The target is an IPExxxVDY family protein with the sequence: MAIHRLDLDEFDEIDYYLMAIHTSLEDYRLAYFINKKLPVNLSKSKNEIHAQTKEGEANFSRFYYYDIDKAVSWNLIQNKNEIISVSTNDFQNLFSNEKSEISTTIHLLPEFKKVDFFLKIDNSSEAINFSDIQQKLNTIESIAAIYAVDINKIKSKNNLIF

The starting design is a 76-residue minibinder with the sequence: QSYEERYKGDPEFGRRAAAVFRRLLEENPEARRLLKEFMGEDWSDDDYIDVLINNGKMKPGMSDEEIREFVLELIQ

Computed backbone of the complex, before any changes:
Amino acid sequence: MAIHRLDLDEFDEIDYYLMAIHTSLEDYRLAYFINKKLPVNLSKSKNEIHAQTKEGEANFSRFYYYDIDKAVSWNLIQNKNEIISVSTNDFQNLFSNEKSEISTTIHLLPEFKKVDFFLKIDNSSEAINFSDIQQKLNTIESIAAIYAVDINKIKSKNNLIF
Amino acid sequence: QSYEERYKGDPEFGRRAAAVFRRLLEENPEARRLLKEFMGEDWSDDDYIDVLINNGKMKPGMSDEEIREFVLELIQ
């Protein structure tokens, strides 16, 4: 008697497309311009992305839109957050009785340290033209670079499950 | 990858820019290191060049030196 194993790839696989965005824009402004260039309506989610890293604990902002007609989820995800702490263990601080502030940048995906935001498009099995999306978003003047990321090259994939 | 459509029908600019970027990556280890830091390490040189060319922020008519400076400013 042979037990037939179901192919879980057909039923449980999460499929998404990921774009890296380099920009000096704040998350609200980036979401605003994306909403003007694409037929989406990203809005800030109360559910931020929480991550614990070697350098500290951080939350990362998230803007969300669900396209009900296409069954596609859009997430604009912050990759960098700056955590400020006060150090008292410096030799100079002990003698001067002064405090110093230490700024630590925490990354959601540490292998992409200079990426400011990710645009994640979930359940995109339909004919979404990702080259067209990239071209439209690249007309936003304040985006310095935007490009597709091969999701097989992401080392911290669990941080994109939220 | 087609450069012809990216630069408003000036595919010679796209090919020239790609050659400039390829030379930069071959001749300048620091630029290669900065690019790996900028985009991540597991990309081929062709992938790096494709992203830089398809950025769309360069203007046709830039000299080779202006193209190089564009990339160096971007990846710093």

All structures and effects described here are computed predictions, and none has been measured.

The first step mutates binder Phe21 to Ile and Val51 to Ile, and predicted affinity increases. Position 21, in helix 1, makes no lasting target contact with either side chain. Position 51, in helix 3, lies against target Tyr147 before and after, and the larger Ile may cover that ring better. Binder Asn55 also gains contact with target Ala145 and moves its hydrogen bond from the backbone of Ala144 to that of Ile146. Neither mutation can be credited alone, and both enter the parent, the best design so far, on which each step builds.

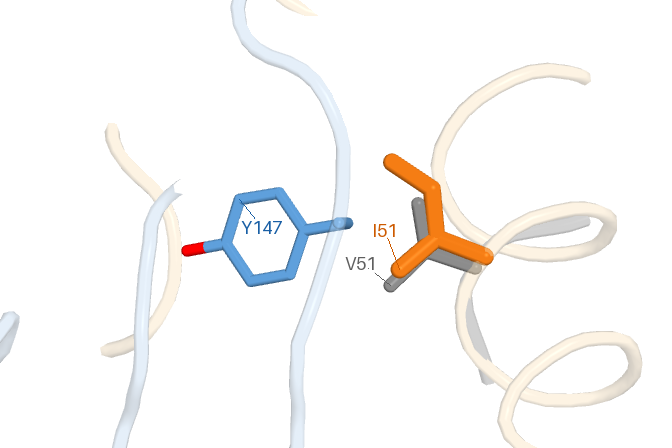
Binder Val51 to Ile beside target Tyr147, with the old side chain gray, the new one orange and the target residue blue. Here and below, any dashes link polar atoms that lie close in one sampled model; the discussion ignores those that don't recur across predictions.

Mutating binder Lys57 to Val is predicted to be strongly deleterious. In the parent, this loop lysine hydrogen-bonds to the backbone of target Asn138, Ile140 and Ile143. Valine is short and has no side-chain donor, which may explain why the variant cannot be placed reliably on the target.

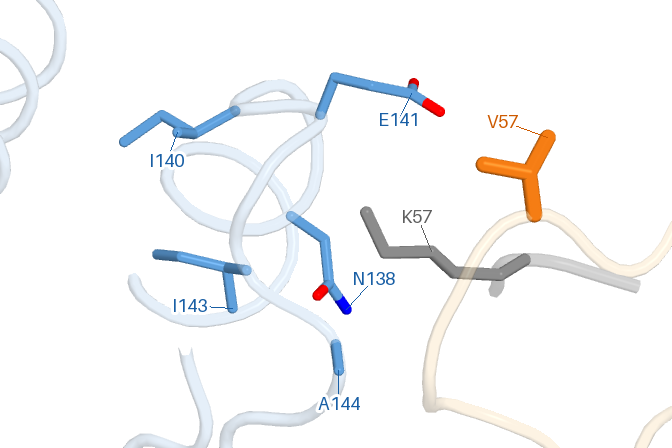
Binder Lys57 to Val, overlaid on the parent's pose, with target Asn138, Ile140 and Ile143.

With binder Arg6 changed to Asn and Met39 to Phe, predicted affinity falls sharply. Arg6, in a loop, hydrogen-bonds to target Gln134 and touches Gln135, while Met39 in helix 2 rests on target Tyr147. The variant has no well-defined binding mode. The shorter reach of Asn or the rigid bulk of Phe could be responsible.

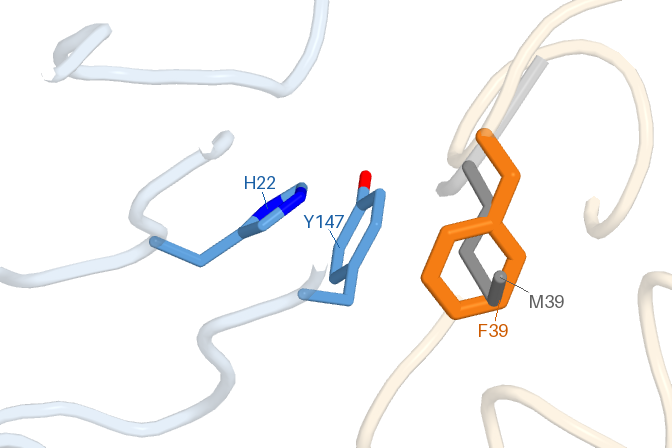
Binder Met39 to Phe near target His22 and Tyr147.

The next step, binder Asn54 to Thr with Lys57 to Tyr, greatly underperforms in silico. Asn54 in helix 3 bonds to target Gln134 through its backbone, which a β-branched Thr might distort. Tyr57 replaces the amine that bonded to the target backbone with a bulky ring. The modelled complex is too uncertain to confirm either explanation.

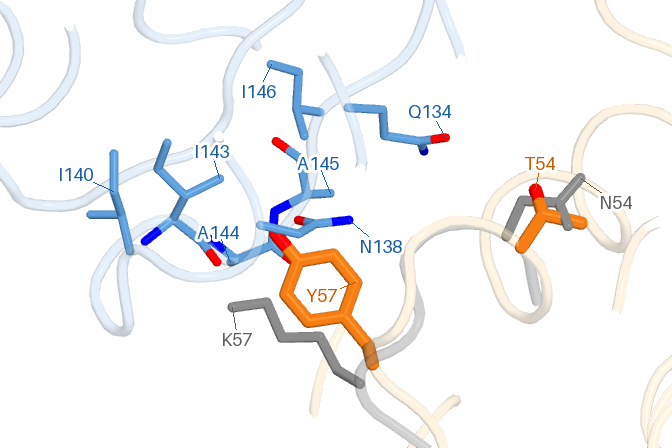
Binder Lys57 to Tyr and Asn54 to Thr, overlaid on the parent's pose, with target Gln134, Asn138, Ile140 and Ile143.

For binder Phe38 to Asn with Asp47 to Glu, the predicted effect is strongly negative. Phe38 in helix 2 sits against His22 on a target strand, whereas Asp47 in helix 3 only grazes target Lys153. Loss of the ring contact seems the likelier cause, although the mutations are not separated and no dependable complex emerges.

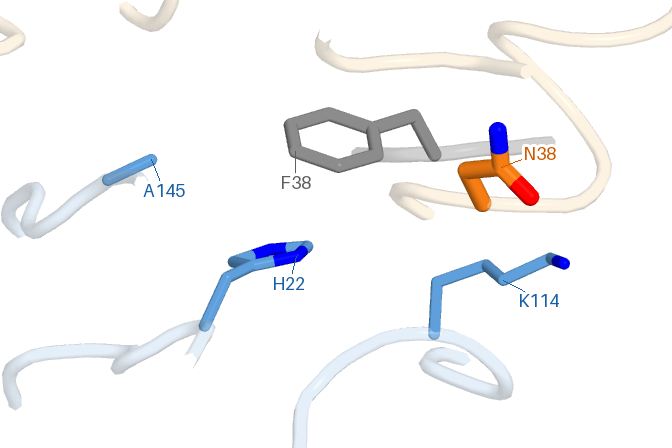
Binder Phe38 to Asn near target His22, Lys114 and Ala145.

Binder Phe38 to Tyr, on its own, produces a large decrease in predicted affinity. The ring that met target His22 remains, yet the binder's placement becomes uncertain. The only addition is a hydroxyl, suggesting that the site does not accommodate a polar extension at the ring's tip.

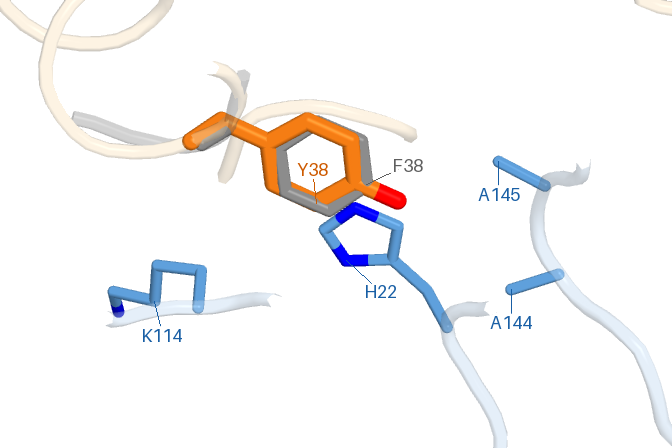
Binder Phe38 to Tyr near target His22, Lys114, Ala144 and Ala145.

Predicted affinity falls steeply when binder Phe38 is mutated to Gln and Asn54 to His. Gln offers target His22 a flexible amide in place of a flat nonpolar face. His54 could in principle keep the backbone bond to target Gln134, but the model gives no trustworthy arrangement in which to check this.

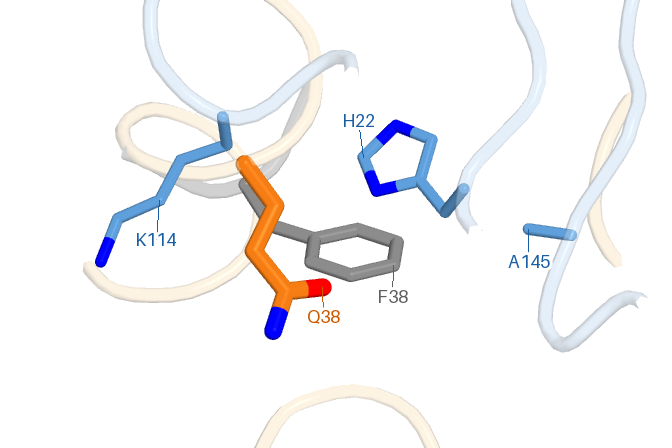
Binder Phe38 to Gln with target His22, Lys114 and Ala145.

A variant with binder Asp42 to Tyr and Ile53 to Val outperforms the parent in silico. Asp42, in a loop, forms a salt bridge with target Lys155 and a backbone hydrogen bond to target Lys153. Tyr42 instead lies against Lys155, plausibly because an aromatic face suits the long, positively charged side chain. Position 53 in helix 3 has no persistent target contact before or after, though an indirect contribution cannot be excluded. Binder Asn55 returns to the backbone of target Ala144, releasing Ala145 and Ile146. Both mutations are carried forward.

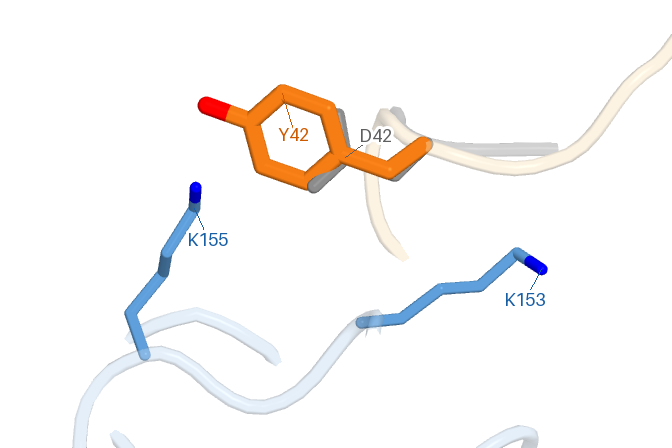
Binder Asp42 to Tyr beside target Lys153 and Lys155.

On this parent, binder Glu37 to Asp with Phe38 to Gln is predicted to be highly deleterious. These helix 2 neighbors normally contact target Lys114 and His22, respectively. Shortening one and removing the other's ring may loosen this stretch of the interface, and no clear bound orientation is found.

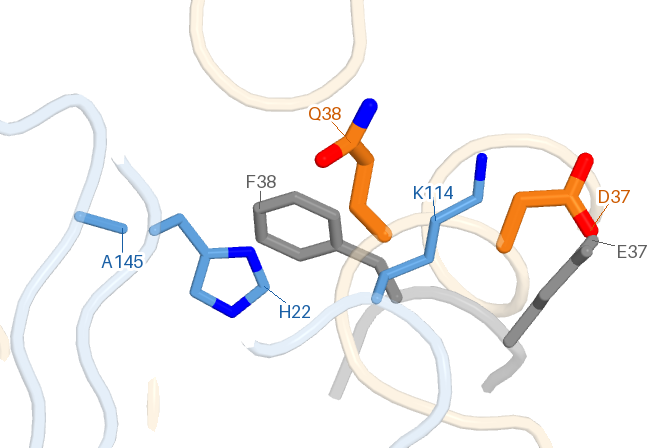
Binder Phe38 to Gln and Glu37 to Asp near target His22, Lys114 and Ala145.

Changing binder Phe38 to Thr and Lys57 to Trp decreases predicted affinity greatly. Thr is probably too small to replace the ring against target His22, and a rigid indole is a poor mimic of the lysine that reaches the target backbone around Ile140. Either change could account for the failure to model a convincing complex.

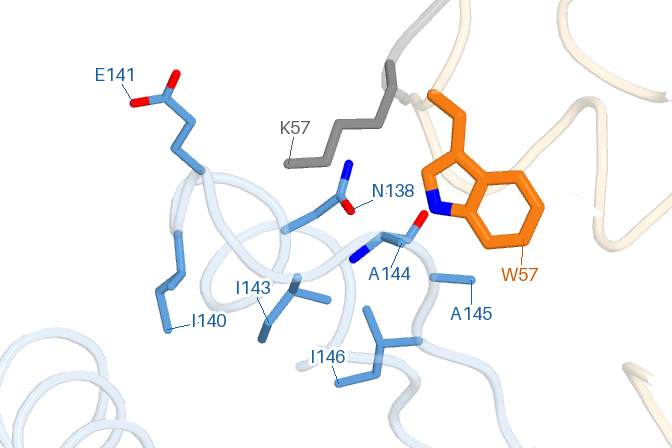
Binder Lys57 to Trp, overlaid on the parent's pose, with target Asn138, Ile140 and Ile143.

The step combining binder Met39 to Phe and Lys57 to Arg underperforms by a wide margin in silico. Phe keeps the hydrophobic character facing target Tyr147, and Arg keeps the positive charge facing the target backbone, yet the docking is unreliable. Shape therefore appears to matter at one or both sites, since each mutation puts a broad, planar group in place of a slender one.

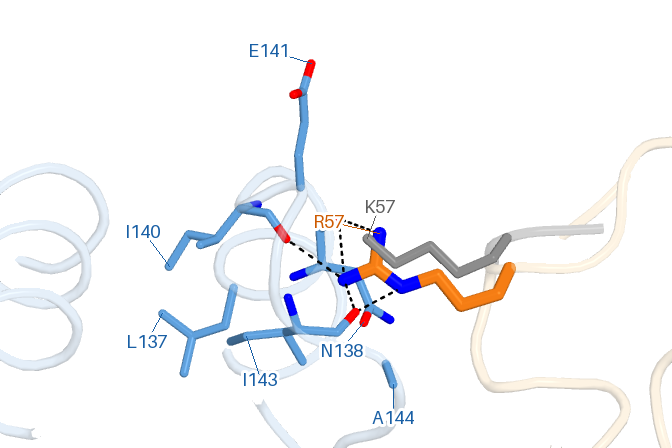
Binder Lys57 to Arg near target Asn138, Ile140 and Ile143.

Binder Gln1 to Thr together with Phe38 to Thr has a large negative predicted effect. In the parent, the terminal Gln1 hydrogen-bonds to target Ser131 and Phe38 meets target His22. Threonine may fall short of either partner, but the variant's contacts cannot be assigned with confidence.

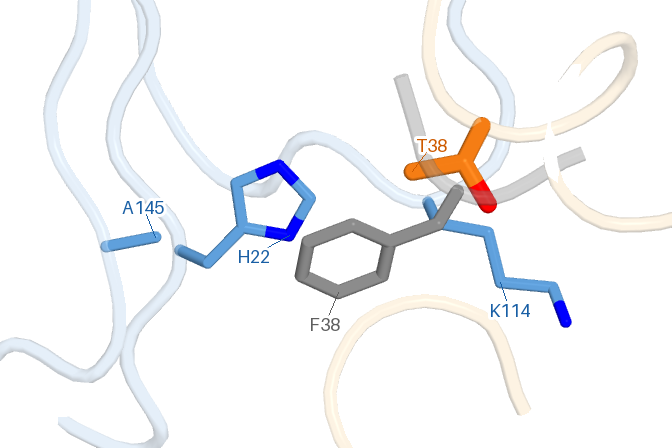
Binder Phe38 to Thr with target His22, Lys114 and Ala145.

When binder Gln1 and Lys57 are both mutated to Leu, predicted affinity falls far below the parent's. Leucine side chains cannot supply the hydrogen bonds to target Ser131 or to the backbone of Asn138, Ile140 and Ile143. The binding mode is unresolved, as with the other Lys57 replacements.

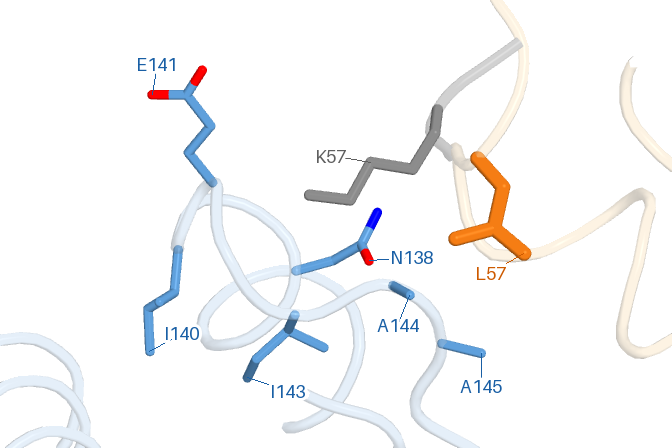
Binder Lys57 to Leu, overlaid on the parent's pose, with target Asn138, Ile140 and Ile143.

Pairing binder Asn55 to Ser with Lys57 to Val is predicted to be severely deleterious. Asn55, in a loop, bonds to the backbone of target Ala144 and, through its own backbone, to target Asn138. No reliable complex is obtained. Val57 alone was enough for such a loss in an earlier parent, so this step says little about Ser55.

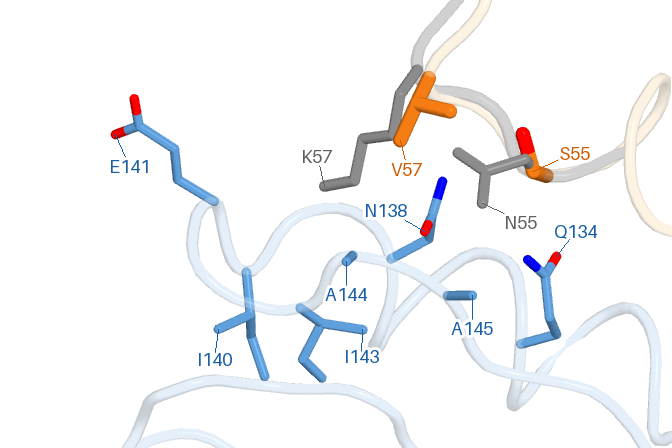
Binder Asn55 to Ser and Lys57 to Val, overlaid on the parent's pose, with target Asn138, Ile140, Ile143 and Ala144.

Predicted affinity decreases sharply with binder Gly40 to Leu and Asn54 to Asp. Gly40 only brushes target Glu111 and Phe112, and a side chain there may crowd them or strain the binder's loop. Asp54 adds a charge beside the backbone bond to target Gln134. With the binder's position in doubt, the cause remains open.

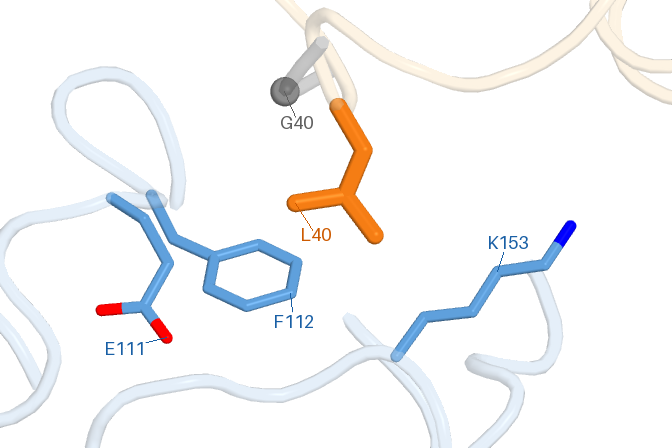
Binder Gly40 to Leu near target Glu111, Phe112 and Lys153.

With binder Asn55 mutated to Leu, predicted affinity rises. Leu55 gives up the hydrogen bond to target Ala144 and settles against target Ala145 and Tyr147, while its backbone keeps the bond to Asn138 and adds one to Gln134. Elsewhere, binder Trp43 loses contact with target Tyr147, and binder Lys57 loses its bonds to target Asn138 and Ile140. Hydrophobic cover of the target strand, with the added backbone bond, apparently outweighs these losses. The mutation joins the parent.

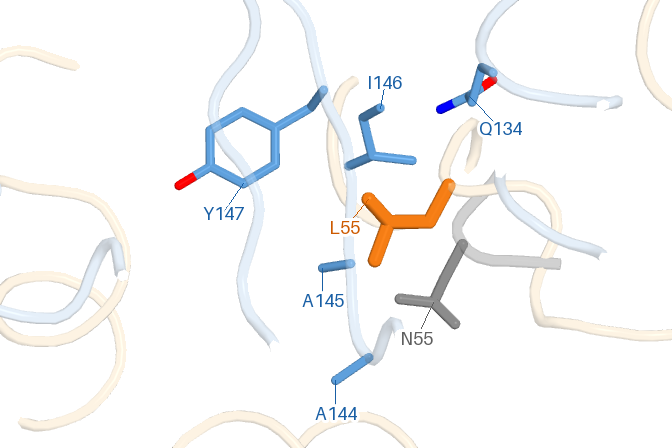
Binder Asn55 to Leu with target Gln134, Ala144, Ala145 and Tyr147.

Binder Phe38 to Trp with Glu41 to Asp underperforms the parent in silico. Trp38 stays against target His22, hydrogen-bonds to it and also reaches Ala145 and Tyr147. In the adjoining binder loop, Asp41 loses the marginal contact that Glu41 makes with target Glu111. The contacts do not readily explain the decrease, which cannot be assigned to either mutation, and the parent is retained.

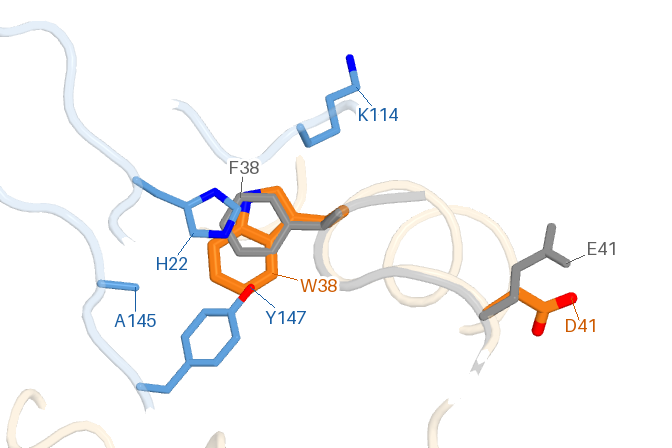
Binder Phe38 to Trp and Glu41 to Asp with target His22, Lys114, Ala145 and Tyr147.

The best design overall carries Phe21 to Ile, Asp42 to Tyr, Val51 to Ile, Ile53 to Val and Asn55 to Leu. It far outperforms the starting design in silico, and its interface is modelled with confidence.

Its sequence is: QSYEERYKGDPEFGRRAAAVIRRLLEENPEARRLLKEFMGEYWSDDDYIDILVNLGKMKPGMSDEEIREFVLELIQ

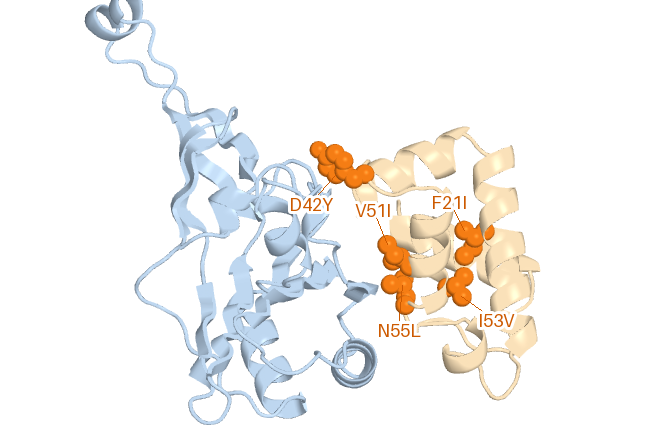
The whole final complex, with the target pale blue, the binder pale orange and side chains that differ from the start as orange spheres.

Against this target, the predictions favor nonpolar side chains fitted to the strand surface formed by His22, Ala144, Ala145 and Tyr147. The binder supplies Phe38 against His22, Met39 and Ile51 against Tyr147, Leu55 across Ala145 and Tyr147, and Leu74 against Ala144. They also favor a lysine at binder position 57, whose amine reaches the backbone of target Ile143. Phe38, Leu55 and Lys57 are the best-supported choices, because a single mutation tests each of these positions.

Around this core, the favored design sets aromatic side chains against target loops, with binder Tyr42 on Glu111 and Lys155 and binder Trp43 on Val149 and Asp150, although Tyr42 is assessed only together with Val53. Polar binder residues complete the interface: Glu37 rests on target Lys114, Asp47 forms a salt bridge with target Lys153, Gln1 bonds to target Ser131, and Arg6 and the backbone at positions 54 and 55 bond to target Gln134.

The predictions disfavor replacing binder Lys57 and placing a small or polar side chain, even Tyr, at position 38. Seemingly conservative choices such as Arg57, Phe39 and Trp38 also appear only in variants with lower predicted affinity, though always alongside another mutation. A close fit of side-chain shape and polarity seems to count for more here than additional contacts alone.